Mutating a minibinder against a DUF2190 family protein

The starting design is an 88-residue minibinder, modelled against a DUF2190 family protein from a Patescibacteria bacterium.

Target sequence: MFGGLNEKIAHFSSIGTANELAYVYFDKAVVIKKVWVINSAAVTYAAATLELEAKVINRGTDGLGTAVIATLGTDVNWAAHVAKISDITDTELDAGIIVSLQRAHTAGTPLGVLSGGITYVEGSL

Starting design: SSAALKARLIRQFKQLKRQNRRIEAQINRLLKKAREQNRREGRPTPEVDGEGLNIIDPRDRQRFQRLVRQHAQNEQEMKRLAARVQAQ

In silico complex, binder last:
Amino acid sequence: MFGGLNEKIAHFSSIGTANELAYVYFDKAVVIKKVWVINSAAVTYAAATLELEAKVINRGTDGLGTAVIATLGTDVNWAAHVAKISDITDTELDAGIIVSLQRAHTAGTPLGVLSGGITYVEGSL
Amino acid sequence: SSAALKARLIRQFKQLKRQNRRIEAQINRLLKKAREQNRREGRPTPEVDGEGLNIIDPRDRQRFQRLVRQHAQNEQEMKRLAARVQAQ
């Protein structure tokens, strides 16, 4: 759980496969401070595992955007029930922006349920 | 050999992945620059789609479009490489 005096938390719904997306909608302008994900299962990154990561993506107001806000857990082992936390620079989003969470998965990676959230402040920088 | 081919394919995949991480950073810097420009001119936040229609500076808009296309092309090639690795 992340937060400060002025910080708020938005939670993504859980996802269970690599091709599922979860969304957060921001009706006001915000500054994203951190993003985090927690996987329900331990996942081993082996030599045959080509891709294991979670991405948080700015989808724009119309769902067509592809700008990556954060990438988490790239090509390392994931411990079960342990948060991976972004080291992003503050990211400004305008009102009405949709943000998605997805797990990128290619070859040989067992999956668990992925949860995640966003720590943010309202307003502009 | 099959092992040597597989190792080469994995290296190519990971090279494209590193390139895409760099492209993502460039897109974010470009959007940050464009947002500041739009704010100064009272315009809406620049679009983050592949066309970048709200990016005011035409050179920046063209660069944004090239970066997004290259990123998508790299992702497509990564999928092809992954399929070849799995076939080994």
């Amino acid at each position: 759980m992340f937060g400060g005096l002025n910080e708020k938390i938005a939670h993504f719904s859980s996802i269970g496969t690599a091709n599922e997306l979860a969304y957060v909608y921001f009706d006001k302008a915000v500054v994203i401070k951190k993003v985090w994900v927690i996987n329900s299962a331990a996942v081993t990154y082996a030599a045959a595992t080509l891709e294991l990561e979670a991405k948080v993506i700015n989808r724009g107001t119309d769902g067509l955007g592809t700008a990556v806000i954060a990438t988490l857990g790239t090509d390392v082992n994931w411990a079960a029930h342990v948060a991976k936390i972004s080291d992003i620079t503050d990211t400004e989003l305008d009102a009405g922006i949709i943000v998605s969470l997805q797990r990128a998965h290619t070859a040989g990676t067992p999956l668990g349920v992925l949860s995640g959230g966003i720590t943010y402040v309202e307003g502009s920088l | 050999s099959s092992a040597a081919l597989k190792a080469r394919l994995i290296r190519q995949f990971k090279q494209l992945k590193r390139q895409n991480r760099r492209i993502e950073a460039q897109i974010n810097r470009l959007l940050k620059k464009a947002r500041e420009q739009n704010r100064r001119e009272g315009r809406p936040t620049p679009e983050v789609d592949g066309e970048g229609l709200n990016i005011i500076d035409p050179r920046d808009r063209q660069r944004f479009q090239r970066l997004v296309r290259q990123h998508a092309q790299n992702e497509q090639e990564m999928k092809r490489l992954a399929a070849r690795v799995q076939a080994q």

The binder's first helix lies across the target's strands and loops, with I10 and F13 against target L50 at one end and R35 and R39 against target E92 at the other. The following loop passes target D94 and N58, and the second helix reaches target K55 and L50. All structures and binding outcomes here are computational estimates, and none has been measured. Mutations are in the binder, and each mutant is compared with the template, the best design so far.

K17T/R21Y/E24F/I27M ranks far lower than the starting design. It gives up the salt bridges from K17, R21 and E24 to target D75, E53 and K55. Uncharged replacements cannot supply that pairing, a plausible cause, though the model finds no reliable placement to examine.

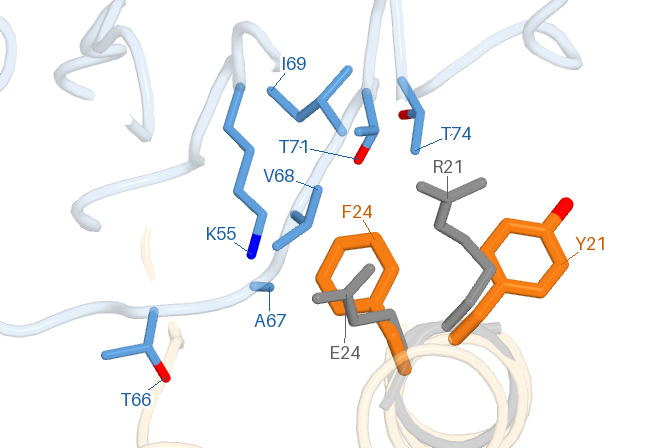
E24F and R21Y, overlaid on the template's pose near target K55, V68 and T71, with old side chains gray, new ones orange and target residues blue. These views use one predicted model apiece and draw its polar contacts as dashes; the text follows the consensus of the predictions, so the two can differ.

With R21L/V48A/E75P, the modelled interface deteriorates sharply and the pose becomes uncertain. The salt bridges to target E53 and K55 from these positions are removed, and the valine against target N58 shrinks. Proline may also disrupt the second helix, but the effects cannot be separated.

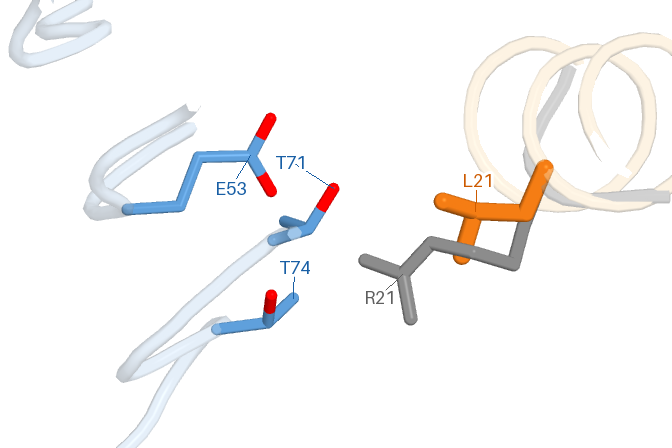
R21L, superimposed on the template's pose beside target E53, T71 and T74.

F13W/R39Q/D49E is strongly disfavored by the calculation, which cannot settle on an arrangement. Tryptophan may be too bulky where F13 meets target L50 and E51. Glutamine lacks the charge that paired R39 with target E92, and D49E keeps an acid where one already sat near target D62.

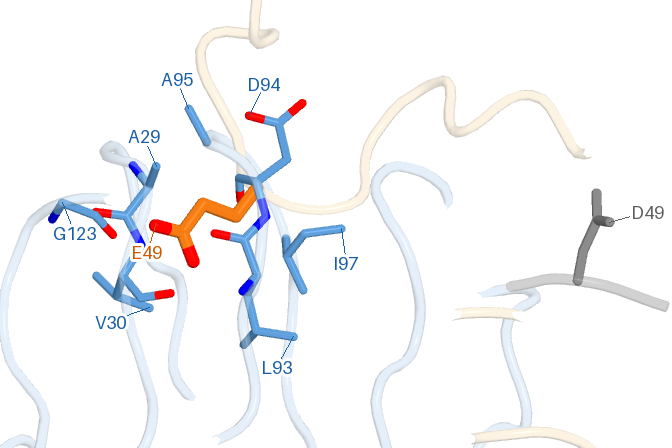
D49E, overlaid on the template's pose, with target L93, D94 and I97.

K14F/R21Y/A82W ranks much lower. Phenylalanine cannot make K14's hydrogen bond to target Y45, and tyrosine cannot form R21's salt bridge. A82 only grazed target L50 and T106, and without a dependable pose it is unclear whether tryptophan fits there.

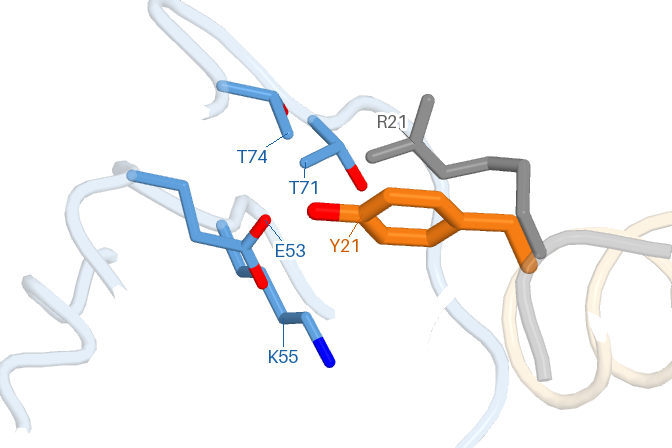
R21Y, set on the template's pose near target E53, K55, T71 and T74.

F13Y/R21L/E24V/R39K is predicted to be highly deleterious, leaving the binder's position unresolved. The changes at 13 and 39 are conservative, although tyrosine brings a hydroxyl to the contact with target L50. Losing the neighboring salt bridges to target E53 and K55 together may matter more.

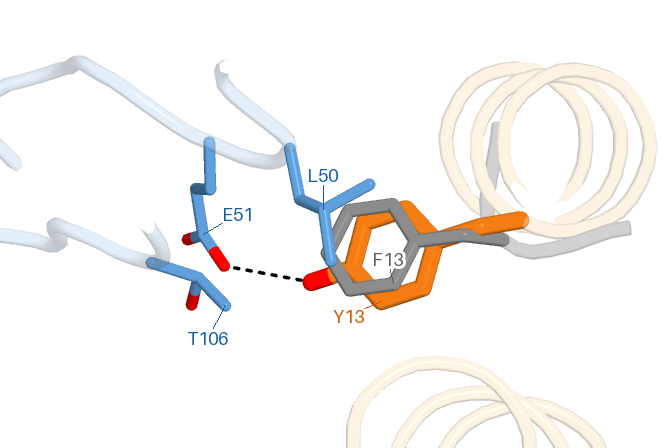
F13Y with target L50, E51 and T106.

For F13I/K14R/K17L/R21Y, the ranking drops steeply and no trustworthy complex emerges. Position 13 loses its aromatic ring, and the charges facing target D75 and E53 disappear. Leucine also cannot donate K17's hydrogen bond to the backbone of target L50, so this acidic region probably lacks polar partners.

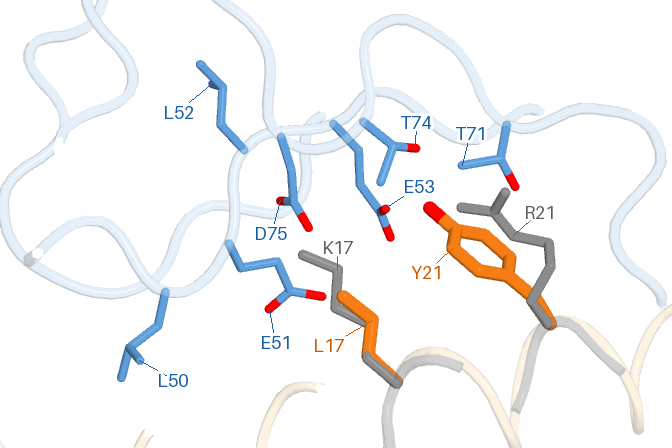
R21Y and K17L, overlaid on the template's pose near target L50, E53 and D75.

E24W/T45H/V48T is heavily disfavored, with no well-defined pose. A large indole replaces the glutamate paired with target K55, while the binder loop changes where it hydrogen-bonds to target D94 and rests on target N58. Either region could be responsible.

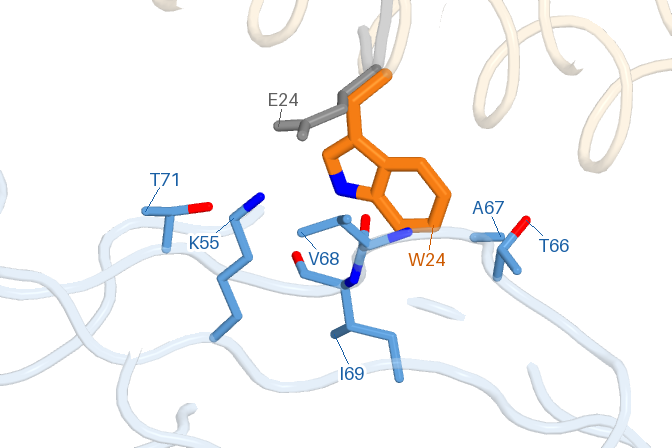
E24W, superimposed on the template's pose beside target K55, V68 and I69.

F13I/N28Y/R39Y ranks far lower and cannot be placed with confidence. It removes the ring against target L50, the amide bonded to the backbone of target V68, and the charge facing target E92. Disturbing the helix all along its length may be too much.

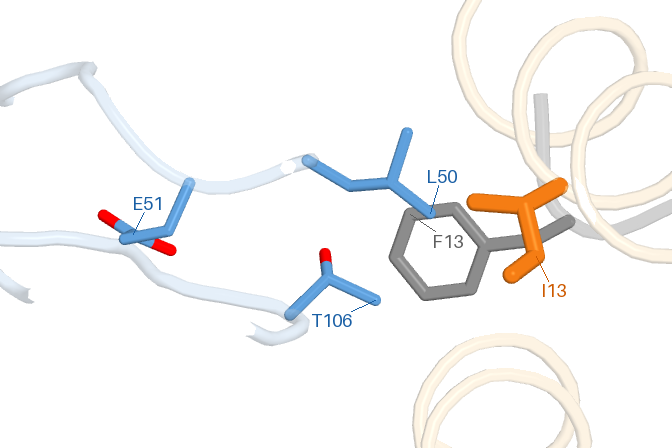
F13I with target L50, E51 and T106.

A34N/R39G/T45Y is predicted to be deleterious. Glycine loses the salt bridge to target E92, and tyrosine only brushes target D94, to which T45 was hydrogen-bonded. Position 34 makes no lasting contact either way. Binder E47 gains packing on target I97, apparently too little to offset the polar losses.

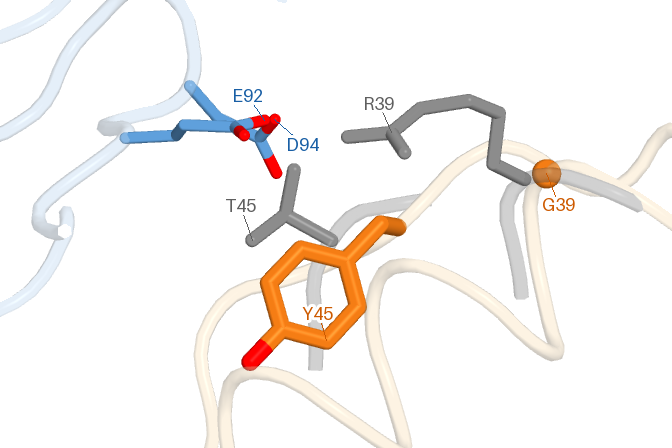
T45Y and R39G with target E92 and D94.

The modelled interface deteriorates greatly with E24V/I27M/V48S, and the placement is unreliable. Serine offers target N58 less packing surface, and methionine replaces a residue that hardly reached target A67. Every mutant so far lacking E24 has fallen sharply, suggesting that its bridge to target K55 matters, though it never changes alone.

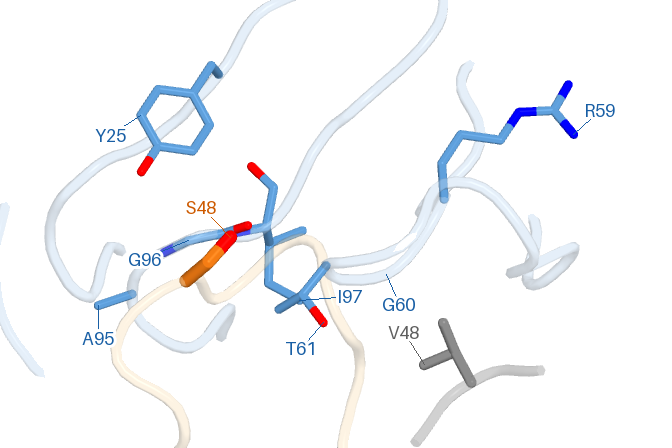
V48S, overlaid on the template's pose near target R59, G60 and T61.

P46L/V48T/E75K/A82Y ranks higher and becomes the template. Tyrosine at 82 packs on target L50, T106 and A107, where alanine made only glancing contact. Leucine at 46 frees the backbone from proline's ring, and that backbone now hydrogen-bonds to target D94. T48 lightly skims target N58 and the adjoining loop, while K75 gives up the salt bridge to target K55 without finding a steady partner. The added packing and hydrogen bond plausibly outweigh these losses, but no mutation is isolated.

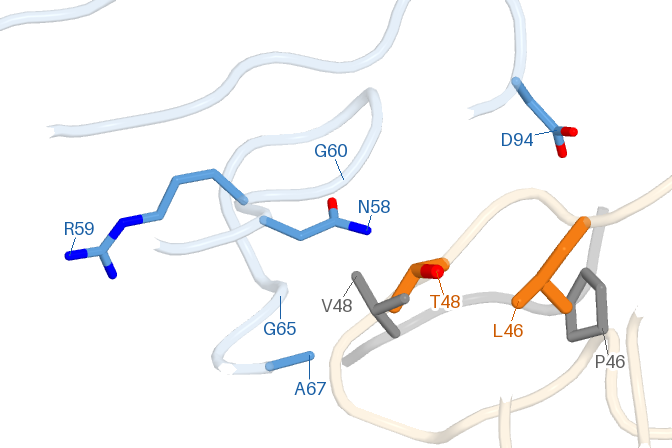
V48T and P46L with target N58, G60, G65 and D94.

K17R/N28I/R39K/L46T ranks far below this new template, with no credible pose. The charges facing target D75 and E92 are preserved, but lysine and arginine differ in reach and hydrogen-bond geometry. Isoleucine also cannot bond to the backbone of target V68, and position 46 changes beside target D94. The cause remains open.

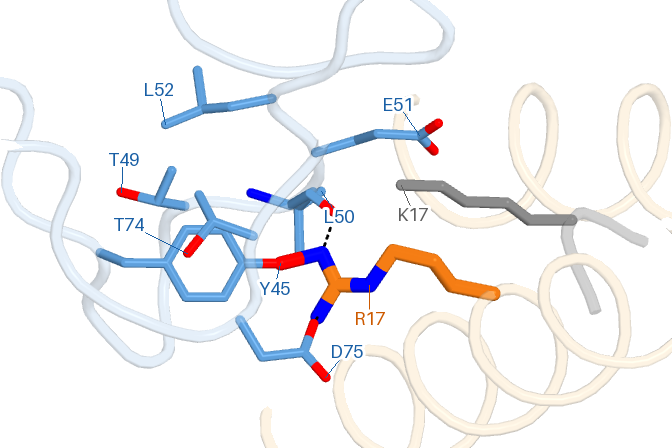
K17R with target L50, E51 and D75.

R21L/N28W/H71K is favored by the calculation, and all three mutations are carried forward. R21 had only been packing on target T71 in this template, so leucine sacrifices no salt bridge and packs on both target T71 and T74. Tryptophan trades the hydrogen bond to target V68 for packing on target T89, and K71 comes just within reach of target T66 and V68.

Elsewhere, binder F13 gains target A107, K17 packs on target E53 and R18 pairs with target D75, while R35 loses a hydrogen bond to the backbone of target E92. R21L also appeared in two much poorer mutants, so its effect may depend on the surrounding sequence.

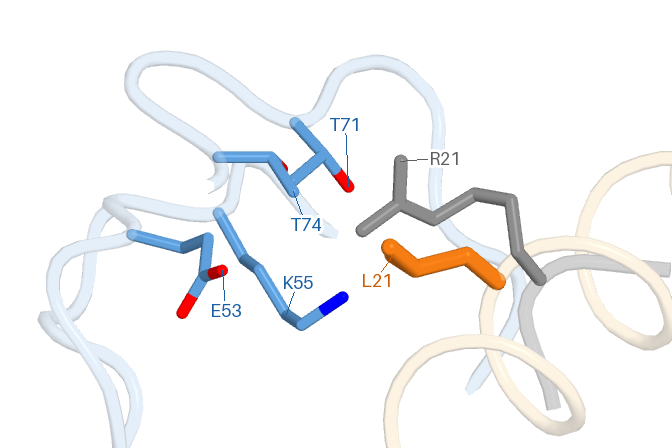
R21L with target E53, K55, T71 and T74.

With A34G/E36R/E51R, the modelled interface improves, giving the next template. None of these binder positions touches the target steadily before or after, so direct contacts do not explain the gain. Replacing two glutamates with arginines might suit the acidic target surface or shift the pose. Binder W28 now packs on target A67 and I69, and K14 on target Y45, while L21 leaves target T71.

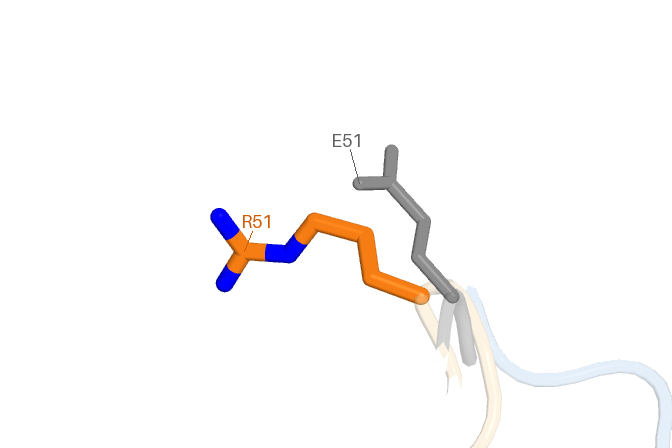
E51R, with no target residue near enough to be drawn.

F13D/K14Q/D49E/K75E is predicted to be severely deleterious, and the pose is indeterminate. Aspartate replaces a ring packed among target L50, E51, T106 and A107, probably a poor site for a negative charge. Glutamine alters K14's hydrogen bonding to target Y45 and the nearby backbone, and the residues resting on target G65 and T106 both become glutamate.

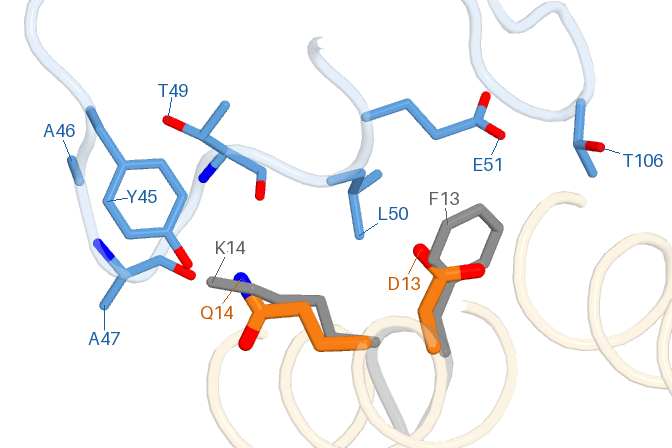
F13D and K14Q, overlaid on the template's pose near target Y45, L50, E51 and T106.

L21F/E24D/G50A/K71Q ranks much lower, without a convincing placement. Aspartate keeps E24's charge but may be too short to reach target K55 or pack on target V68. Phenylalanine could crowd target T74, and alanine could restrict the binder loop near target G65. K71 had only marginal contacts to lose.

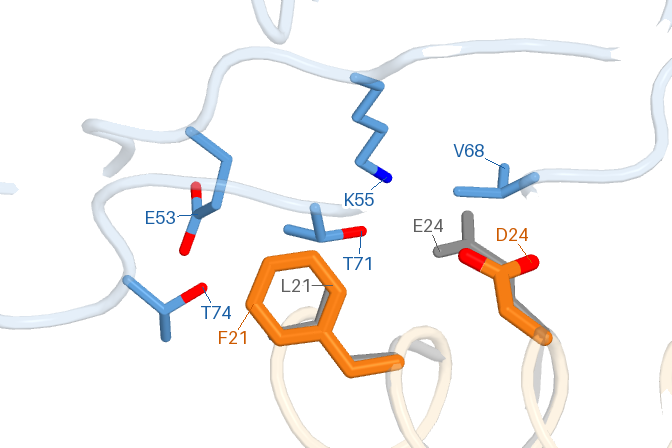
E24D and L21F, set on the template's pose near target K55, V68 and T74.

The modelled interface deteriorates markedly with L21R/L46P/D49E, although two of these mutations restore starting residues. Arginine packs on target T71 and T74 and hydrogen-bonds to the latter, but proline loses a light contact with target D94. E49 sits near that same acid, where D49 had packed on target G65. Binder T45 and E47 gain contacts with target D94 and T61, respectively, while I10 loses target A48 and K14 loses packing on target Y45 and its bond to the target A47 backbone. Charge repulsion and a shifted pose may both contribute.

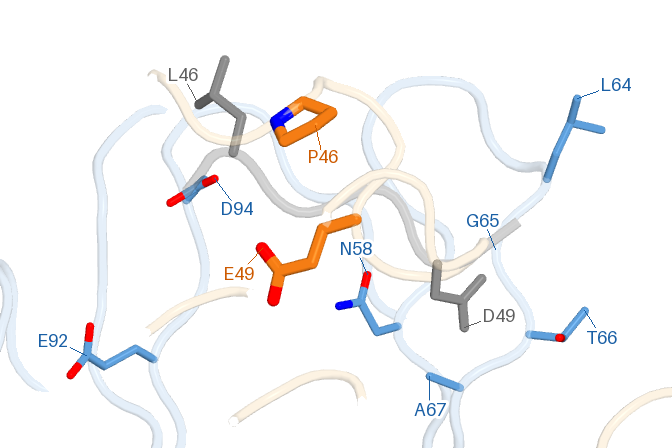
D49E and L46P with target G65, E92 and D94.

F13V/K14Y/W28T/E47N is strongly disfavored. Valine retains only target L50 from F13's contacts, and threonine merely grazes target V68, where tryptophan covered target A67, I69 and T91. Tyrosine bonds to target D75 instead of the Y45 loop. Binder I10 and K17 lose their contacts with target L50, and K75 leaves target T106. Removing E47's charge beside target D94 and gaining R51 packing on target L64 apparently cannot compensate.

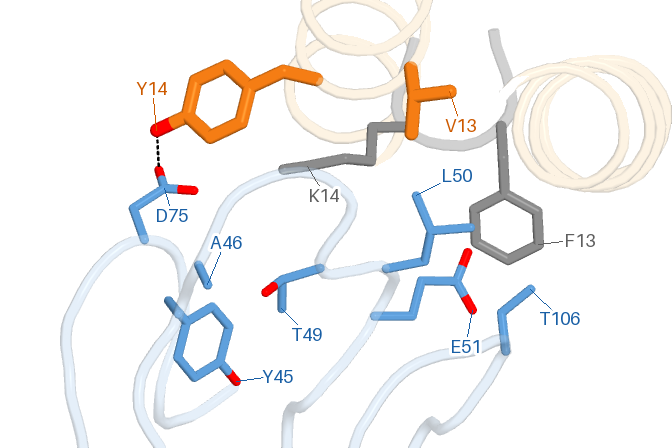
K14Y and F13V with target Y45, L50, D75 and T106.

K14F/W28Q/T45R ranks far lower and yields no reliable complex. Phenylalanine cannot supply K14's hydrogen bonds, and glutamine lacks tryptophan's broad nonpolar face. These losses seem likelier causes than the change at T45, which only skirted target D94.

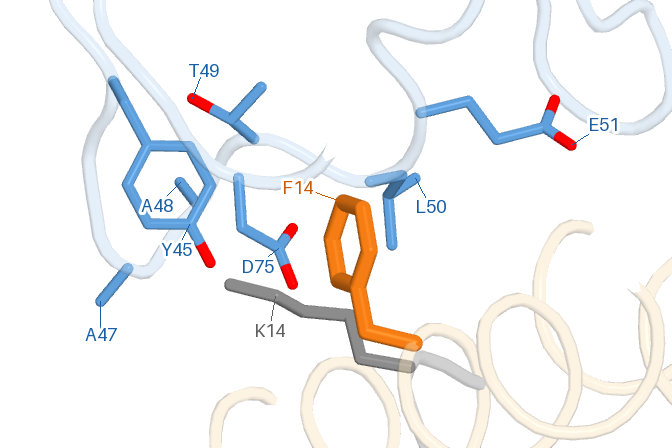
K14F, overlaid on the template's pose near target Y45, A47 and T49.

The best design overall is the template reached with A34G/E36R/E51R, which also carries P46L/V48T/E75K/A82Y and R21L/N28W/H71K. It ranks far above the start, and its predicted interface is confident.

Final design: SSAALKARLIRQFKQLKRQNLRIEAQIWRLLKKGRRQNRREGRPTLETDGRGLNIIDPRDRQRFQRLVRQKAQNKQEMKRLYARVQAQ

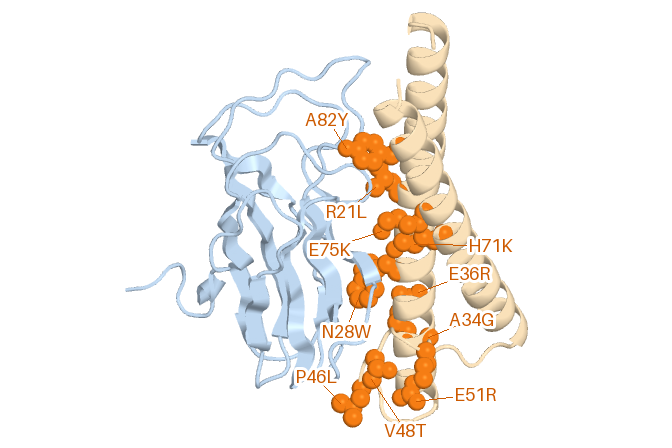
The final complex, with the target pale blue, the binder pale orange and side chains that differ from the start as orange spheres.

The predictions favor nonpolar and aromatic cover around target L50, T106 and A107, supplied by binder I10, F13, M78 and Y82. They also favor a broad ring at binder 28 over target A67, I69 and T91, and accommodate leucine at 21 against target T74.

Between these patches, the favored side chains are long and charged. Binder K14 hydrogen-bonds to target Y45 and the backbone of A47 and T49. Binder K17 pairs with target E53 and D75, R18 with target D75, and E24 with target K55. Further along, binder R35 pairs with target E92 and D94, and R39 with target E92.

The calculation disfavors mutants that replace F13, K14, K17, E24 or R39, even conservatively, or that shrink W28. It also argues against glutamate at binder 49, which can land beside target D94, and against proline at 75 or its return at 46. Because the mutations always come in groups, these preferences for individual positions remain inferences.